# Designing a minibinder against a bacterial hydrolase

Target, an alpha/beta fold hydrolase from Ciceribacter thiooxidans (possibly one domain of it): MQHWYLGPILDFSYSYADTLANLRRYIMENGITRVALIGSSMGGFAAMKLGSDISADLVLAFAPQACLHAAWRERALDRRWPWKMAEIANIGYDGLDVRRAYISSAPASTVLFYDSSLHVDRQHARHMEGLPGVELIEVEGGHHVATPLARAGEITRRLKQFESALELTHEHGAA

Starting binder, a 79-residue minibinder: MGEIEIFVIRIPIEIDDDGDPSVVIDKNSRRFERGGQTILIIAISVYDDDSDDDEIEANEEIVESIDEFLEELREEDEN

Predicted structure:
Amino acid sequence: MQHWYLGPILDFSYSYADTLANLRRYIMENGITRVALIGSSMGGFAAMKLGSDISADLVLAFAPQACLHAAWRERALDRRWPWKMAEIANIGYDGLDVRRAYISSAPASTVLFYDSSLHVDRQHARHMEGLPGVELIEVEGGHHVATPLARAGEITRRLKQFESALELTHEHGAA
Amino acid sequence: MGEIEIFVIRIPIEIDDDGDPSVVIDKNSRRFERGGQTILIIAISVYDDDSDDDEIEANEEIVESIDEFLEELREEDEN
Repeated sequence: MQHWYLGPILDFSYSYADTLANLRRYIMENGITRVALIGSSMGGFAAMKLGSDISADLVLAFAPQACLHAAWRERALDRRWPWKMAEIANIGYDGLDVRRAYISSAPASTVLFYDSSLHVDRQHARHMEGLPGVELIEVEGGHHVATPLARAGEITRRLKQFESALELTHEHGAA
Repeated sequence: MGEIEIFVIRIPIEIDDDGDPSVVIDKNSRRFERGGQTILIIAISVYDDDSDDDEIEANEEIVESIDEFLEELREEDEN
């Protein structure tokens, strides 16, 4: 079983493709018209990757990994999770580079928070630079930037902004 | 028409003592009828045997922020 949501999810899916199929079915069956994904680190990778593949409206990513290819990680000096990374390389998953996914289909908005004093997190964040809808926000907080941002109300504020923008699309414009 | 429905799926990964990771999908959702939109919020959390306390805390703070947002919407609807 691998992390980053590339493999099976117990009681939900048997593969990444199955995860996508089940999410798309859930969206269709429940009449969902707007999707937001939120995640940190490995969850941040998954939020961006799934967000691209389901054409999400908002992604909030905190110190995410943006590329899991061994050659890319070596250039970034990202030596984390050597056994999990070897397993992923042996399986040969598609979609290990979120930048390539975004070039094909990007969420409407992605807000990526990271601490630029950390080389590896900075390299992953900069890998997403210049892509459609992507905003990179430097913060202080180390790798776990979601903690201070959540405590400062940033996540709740971003969700309120997202919800408020939806209200404006329903003919309640200024007249 | 005019509904905003908010569904929250939380997908944590937990690894039990046998080394089998699992993901728990929180299927609790809230519906808010406003503007004809239905919103899904997916919080993605990863926990395994190698997760440190700071990583777990960061994921829990994300979930708590979503809960705070939903509570604010519920209070607005009651007023």

The site mixes greasy and charged ground. The target's strand from R34 to I38 offers an open edge, and the binder's L40, I42 and I44 paired with it, backbone to backbone. Loop residues W4, Y5, L10 and F12 add nonpolar surface. Target helices bring H144, T147, R151, T156, L159 and K160 up against the binder's one long helix, which is rich in acids.

Structures and outcomes here are all computed; they reflect modelled interface quality, and no experiment stands behind them. Each variant was compared with the current lead, the best design so far.

## 1. V23M + D50Y

V23, on the binder's second strand, packed on the target's I9. D50, in a loop, only grazed K84.

Summary for V23M + D50Y: a neutral change, by prediction. The lead stayed as it was.

M23 kept I9 and reached F12 as well, while Y50 found no lasting partner. The longer nonpolar side chain probably added little to a contact valine already made.

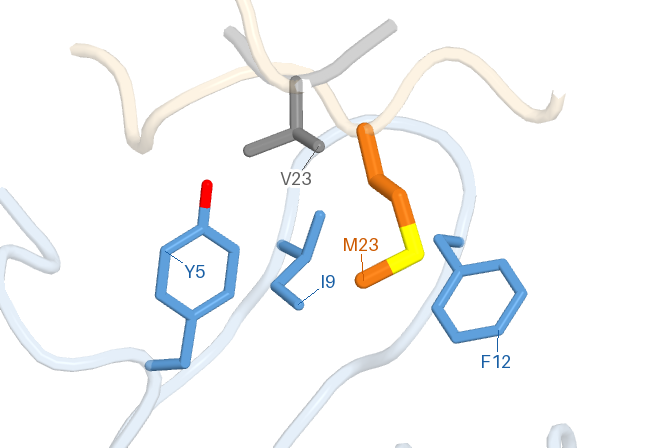
V23M, with the old side chain in gray, the new one in orange and the target's Y5, I9 and F12 in blue. Dashes in these pictures mark polar contacts in a single prediction; the text counts only contacts that most of the models share.

## 2. I4L + D52S

I4, on the first strand, packed on the target's E167. D52, in the same loop as D50, made slight contact with H144.

Against the target, I4L + D52S made for a better binder, the model predicted, and both replacements were carried forward.

L4 packed on E163 instead, and S52 touched H144 as lightly as before. Nearby, the binder's I39 gained contact with F162 and E163. That extra nonpolar packing may have helped, but the pair can't be separated.

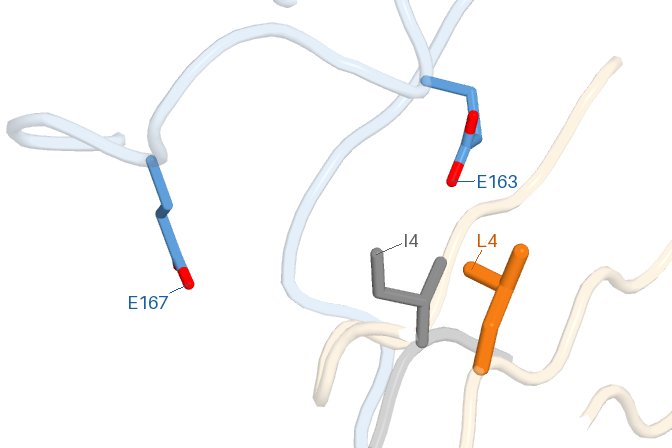
I4L beside the target's E163 and E167.

## 3. E61A + F69L

Both positions are on the helix. E61 packed on the target's T147 and formed a salt bridge with R151. F69 packed on L159, K160 and E163.

With E61A + F69L, the binder was predicted to grip the target about the same, so the lead did not change.

A61 lost the salt bridge and kept only faint contacts. L69 held L159 and K160 but let go of E163. The binder's E57 still had its own salt bridge to R151, which may have softened the loss.

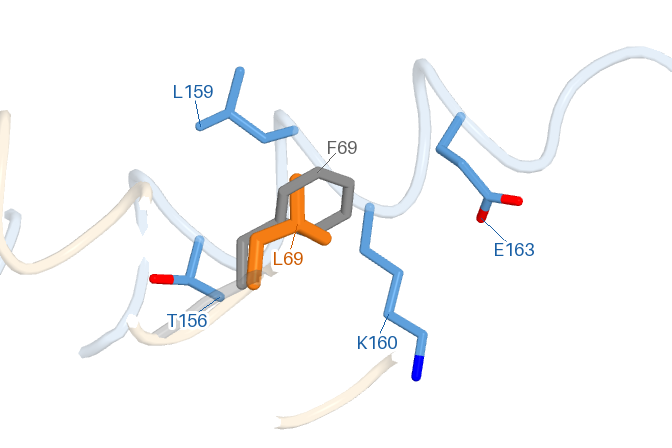
F69L beside the target's T156, L159, K160 and E163.

## 4. E55Q + E61R

E55, near the start of the helix, packed on the target's H144. E61 was again the residue bridging to R151.

E55Q + E61R left an equally good binder, according to the prediction, and the lead stood.

Q55 still packed on H144. R61 packed on T147 and A150 but put its positive charge close to R151's. Like charges repel, so the new packing may have offset that cost.

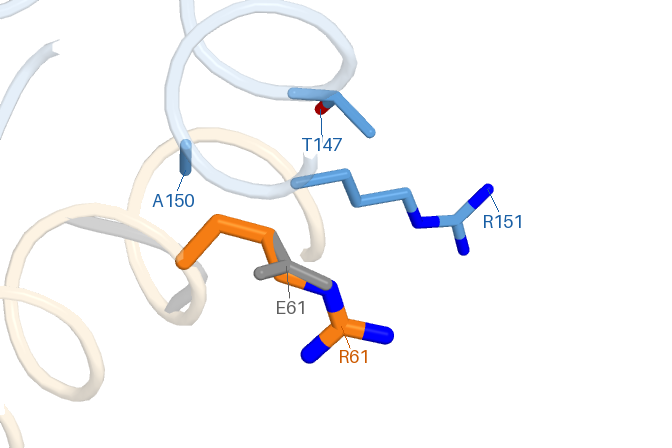
E61R beside the target's T147, A150 and R151.

## 5. I13L + I25W

I13, on the first strand, packed on the target's Y5. I25, in a loop, packed on F12.

Checked in silico, I13L + I25W looked like a wash, and neither replacement was kept.

L13 lost its steady contact with Y5, while W25 held F12 and added Y26. A large aromatic suits that aromatic pair, and its gain may have balanced the loss at position 13.

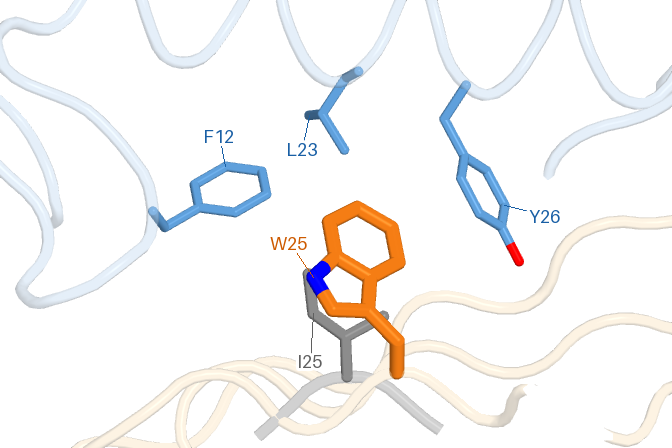
I25W beside the target's F12, L23 and Y26.

## 6. R30Y + F69L

R30, on the third strand, had no steady contact with the target. F69 was still packing on L159, K160 and E163.

Summary for R30Y + F69L: a predicted improvement. Both replacements joined the lead.

Y30 made no steady contact either. L69 kept L159 and K160 without E163, and the neighboring E68 now packed on T156. A smaller nonpolar side chain seems to suit this patch, though the contacts don't show which replacement mattered.

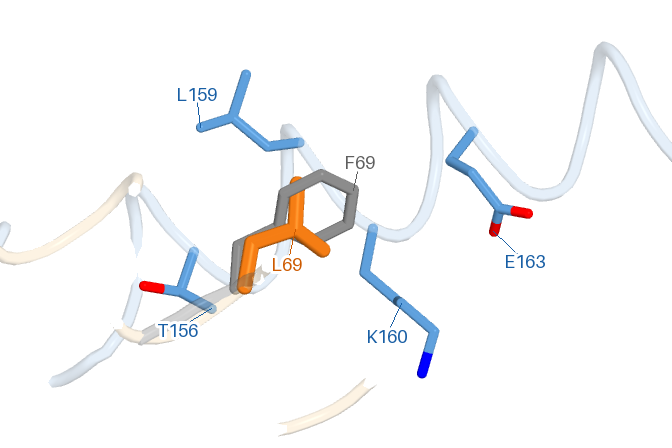
F69L in this variant, beside the target's T156, L159, K160 and E163.

## 7. V24T + S29I

Neither V24, in a loop, nor S29, on the third strand, had a steady contact with the target.

Against the target, V24T + S29I made for a better binder in the computed ranking, and the pair was carried forward.

T24 now packed on L10, while I29 still touched nothing steadily. The binder's I62 also gained G39, although T38 lost a backbone pairing with R34. The new L10 contact is a plausible contributor, but S29I can't be ruled out.

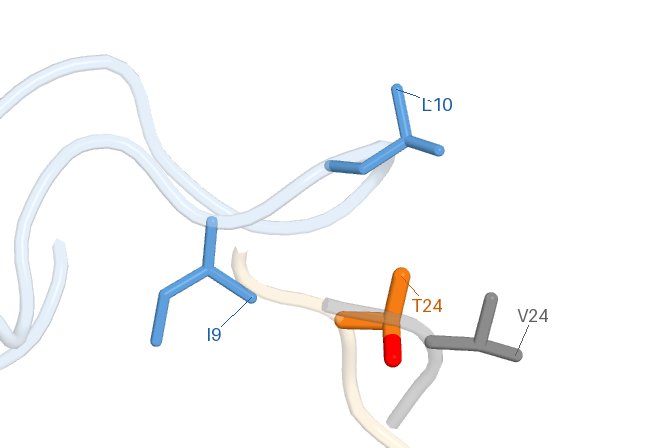
V24T beside the target's I9 and L10.

## 8. A58V + I62L

Both are helix positions. A58 lightly touched the target's S40, H144, A146 and T147. I62 packed on I38, G39, F62 and A146.

With A58V + I62L, the binder was predicted to grip the target far worse, and the lead was kept.

V58 lost its light contacts, and L62 lost A146. Farther away, the binder's I15 and D48 let go of K84, and D54 let go of H144. Valine's extra bulk may have crowded a tight spot, but the pair leaves the cause open.

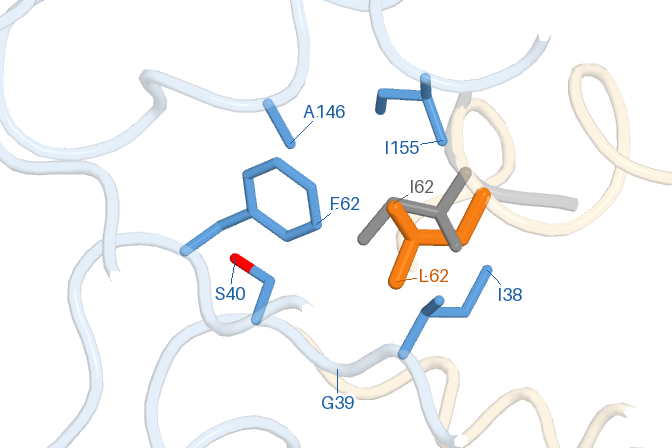
I62L beside the target's I38, G39, S40, F62, A146 and I155.

## 9. D54I + E72I

D54, at the start of the helix, packed on the target's H144. E72, farther along, formed a salt bridge with K160.

D54I + E72I left a much weaker binder, by prediction, and was dropped.

I54 still packed on H144, and I72 packed on K160 without the salt bridge. The binder's E57 also lost T147 and R151. Trading acids for greasy side chains beside a basic surface probably cost favorable charge pairing.

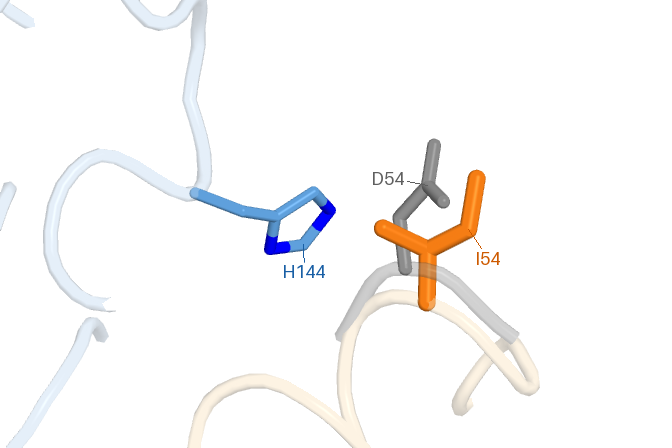
D54I beside the target's H144.

## 10. I39V + D54E

I39, on the binder's edge strand, packed on the target's R34, F162 and E163. D54 packed on H144.

Checked in silico, I39V + D54E looked like a wash, so the lead held.

V39 kept F162 and E163 but lost R34, and E54 still packed on H144. Both replacements preserved the character of the side chain, nonpolar in one case and acidic in the other, which likely explains the small effect.

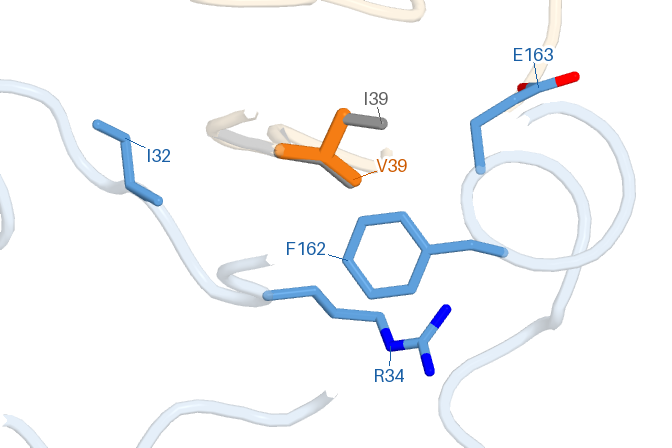
I39V beside the target's I32, R34, F162 and E163.

## 11. T38S + E57K

T38, in the loop before the edge strand, packed on the target's G31 and I32, and its backbone hydrogen-bonded with T33. E57, on the helix, packed on T147 and bridged to R151.

Summary for T38S + E57K: neutral, as predicted, with no change to the lead.

S38 kept the backbone bonds but lost the packing. K57 set a positive charge near R151. The binder's E61 could still pair with R151, which may have limited the damage.

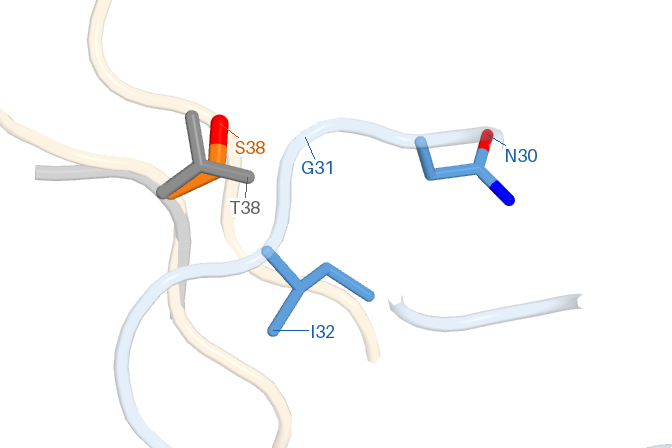
T38S beside the target's N30, G31 and I32.

## 12. I13W + I62K

I13 packed on the target's Y5, and I62 sat against I38, G39, F62 and A146.

Against the target, I13W + I62K made for a much worse binder in the model, and the lead stayed.

W13 only brushed Y5. K62 gave up all four of its nonpolar contacts for faint touches on H144 and T147. A charged side chain is a poor match for that greasy patch, a likely part of the loss.

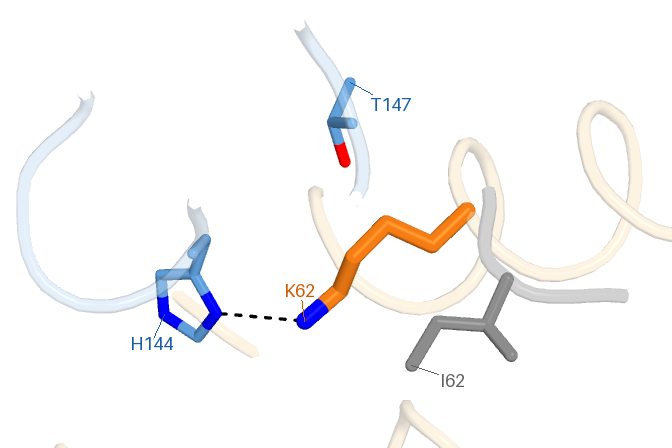
I62K beside the target's H144 and T147, with the old binder laid onto the new pose.

## 13. F7M + I39V

F7, on the first strand, packed on the target's Y26, N30 and I32. I39 held R34, F162 and E163.

With F7M + I39V, the binder was predicted to grip the target worse, and the lead was retained.

The binder shifted on its target. M7 only grazed Y26, and V39 kept R34 alone. Losing the aromatic ring beside Y26 may have mattered most, since I39V had been neutral alongside D54E.

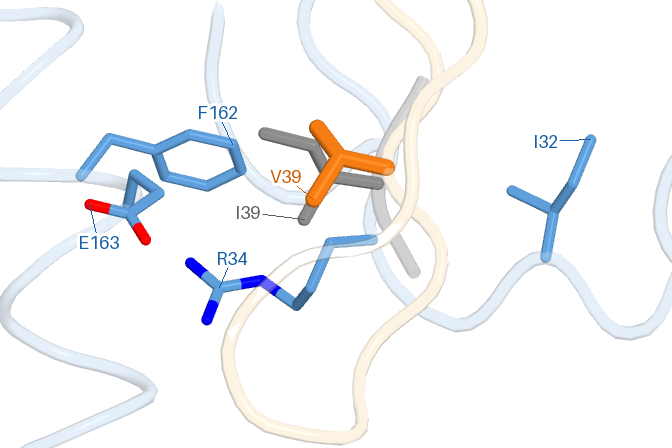
I39V in this variant, beside the target's I32, R34, F162 and E163.

## 14. D54E + E57V

D54 packed on the target's H144, and E57 packed on T147 with a salt bridge to R151.

D54E + E57V left an equally good binder, the prediction said, and the lead was unchanged.

E54 kept H144. V57 barely met T147 and R151, but the binder's E61 now packed on R151 too. One acid facing that arginine may be enough.

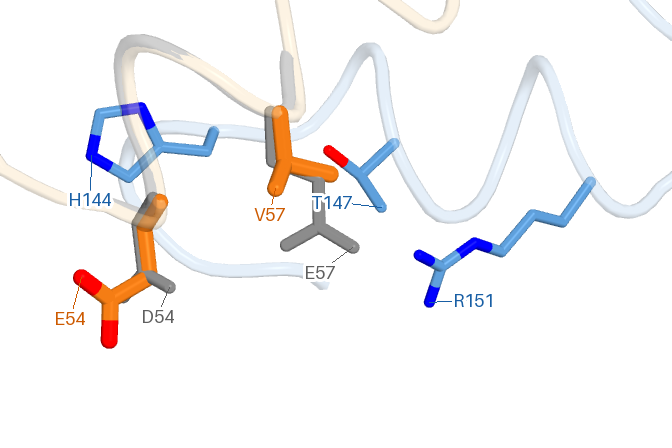
D54E + E57V beside the target's H144, T147 and R151.

## 15. I15K + I42V

I15, on the first strand, packed on the target's W4, Y5 and K84. I42, on the edge strand, packed on L37 and paired with A36 and I38 through its backbone.

Checked in silico, I15K + I42V looked like a downgrade, and the lead stayed put.

V42 kept every contact, while K15 kept none. A lysine is ill suited to two aromatics and another lysine, so I15K is the likelier culprit.

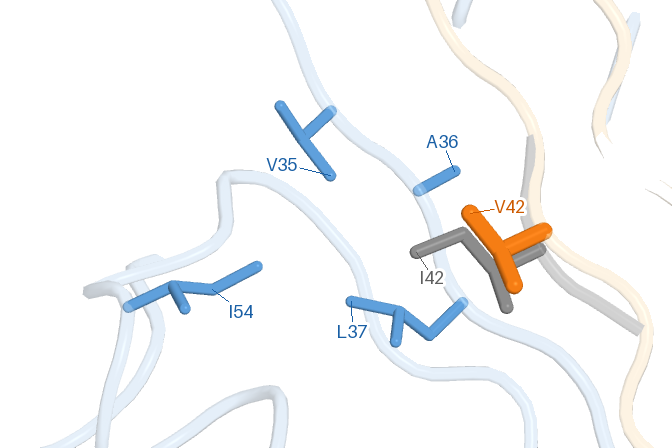
I42V beside the target's V35, A36, L37 and I54.

## 16. E55P + E68Q

E55 packed on the target's H144. E68, farther down the helix, packed on T156 and hydrogen-bonded to it.

Summary for E55P + E68Q: a large predicted setback, and the lead was kept.

P55 lost H144, and Q68 kept its packing but not its hydrogen bond. The binder's I15 and D48 also let go of K84. Glutamine had been tolerated at 55, so losing proline's neighbor contact may matter more than losing the charge.

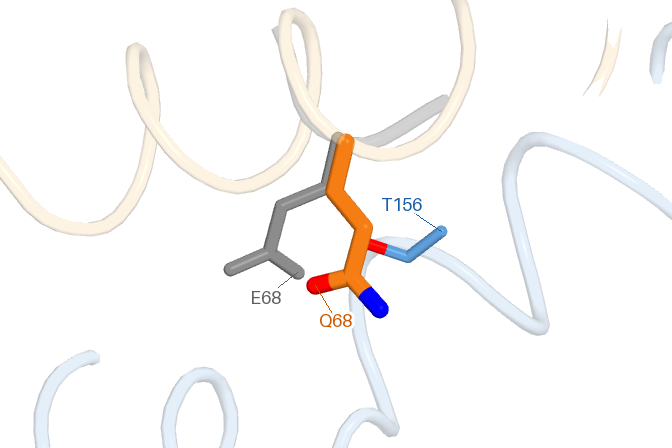
E68Q beside the target's T156.

## The best design

The overall best was the lead set by V24T + S29I, which also carried I4L, D52S, R30Y and F69L. It was predicted to be far better than the starting binder.

Final binder: MGELEIFVIRIPIEIDDDGDPSVTIDKNIYRFERGGQTILIIAISVYDDDSSDDEIEANEEIVESIDELLEELREEDEN

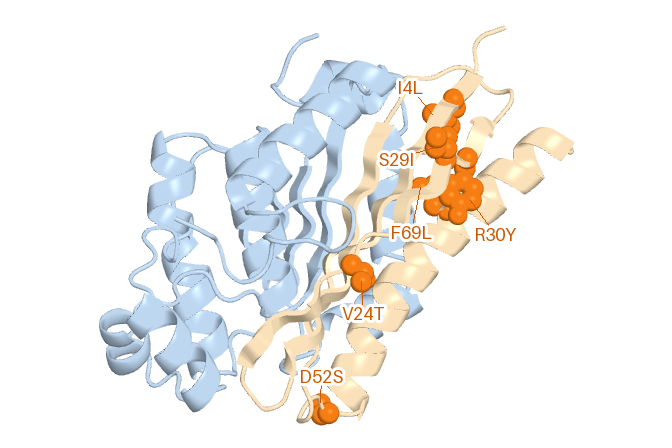
The whole final complex, with the target in pale blue, the binder in pale orange and the side chains that differ from the start as orange spheres.

## What this target wants from a binder

The predictions favor an edge strand, L40 to I44, paired with the target's R34 to I38. Its side chains should be nonpolar; valine kept the contacts at 42 and was tolerated at 39 in one of two pairs.

On the first strand, they favor an aromatic at 7 and nonpolar side chains at 13 and 15, facing the target's Y26, Y5 and W4. Lysine at 15 looks like one to avoid.

On the helix, I62 fills a greasy patch. Both variants that changed it did far worse, though each carried a second replacement. Leucine at 69 suits L159 and K160, appearing in one neutral and one improved pair.

Acids fit the basic stretch around R151 and K160. Either E57 or E61 could be replaced while the other remained, but losing both was never tested. E72 is best kept acidic, with the caution that it changed only alongside D54. Near H144, glutamate worked at 54 and glutamine at 55, while proline at 55 came with a large predicted loss.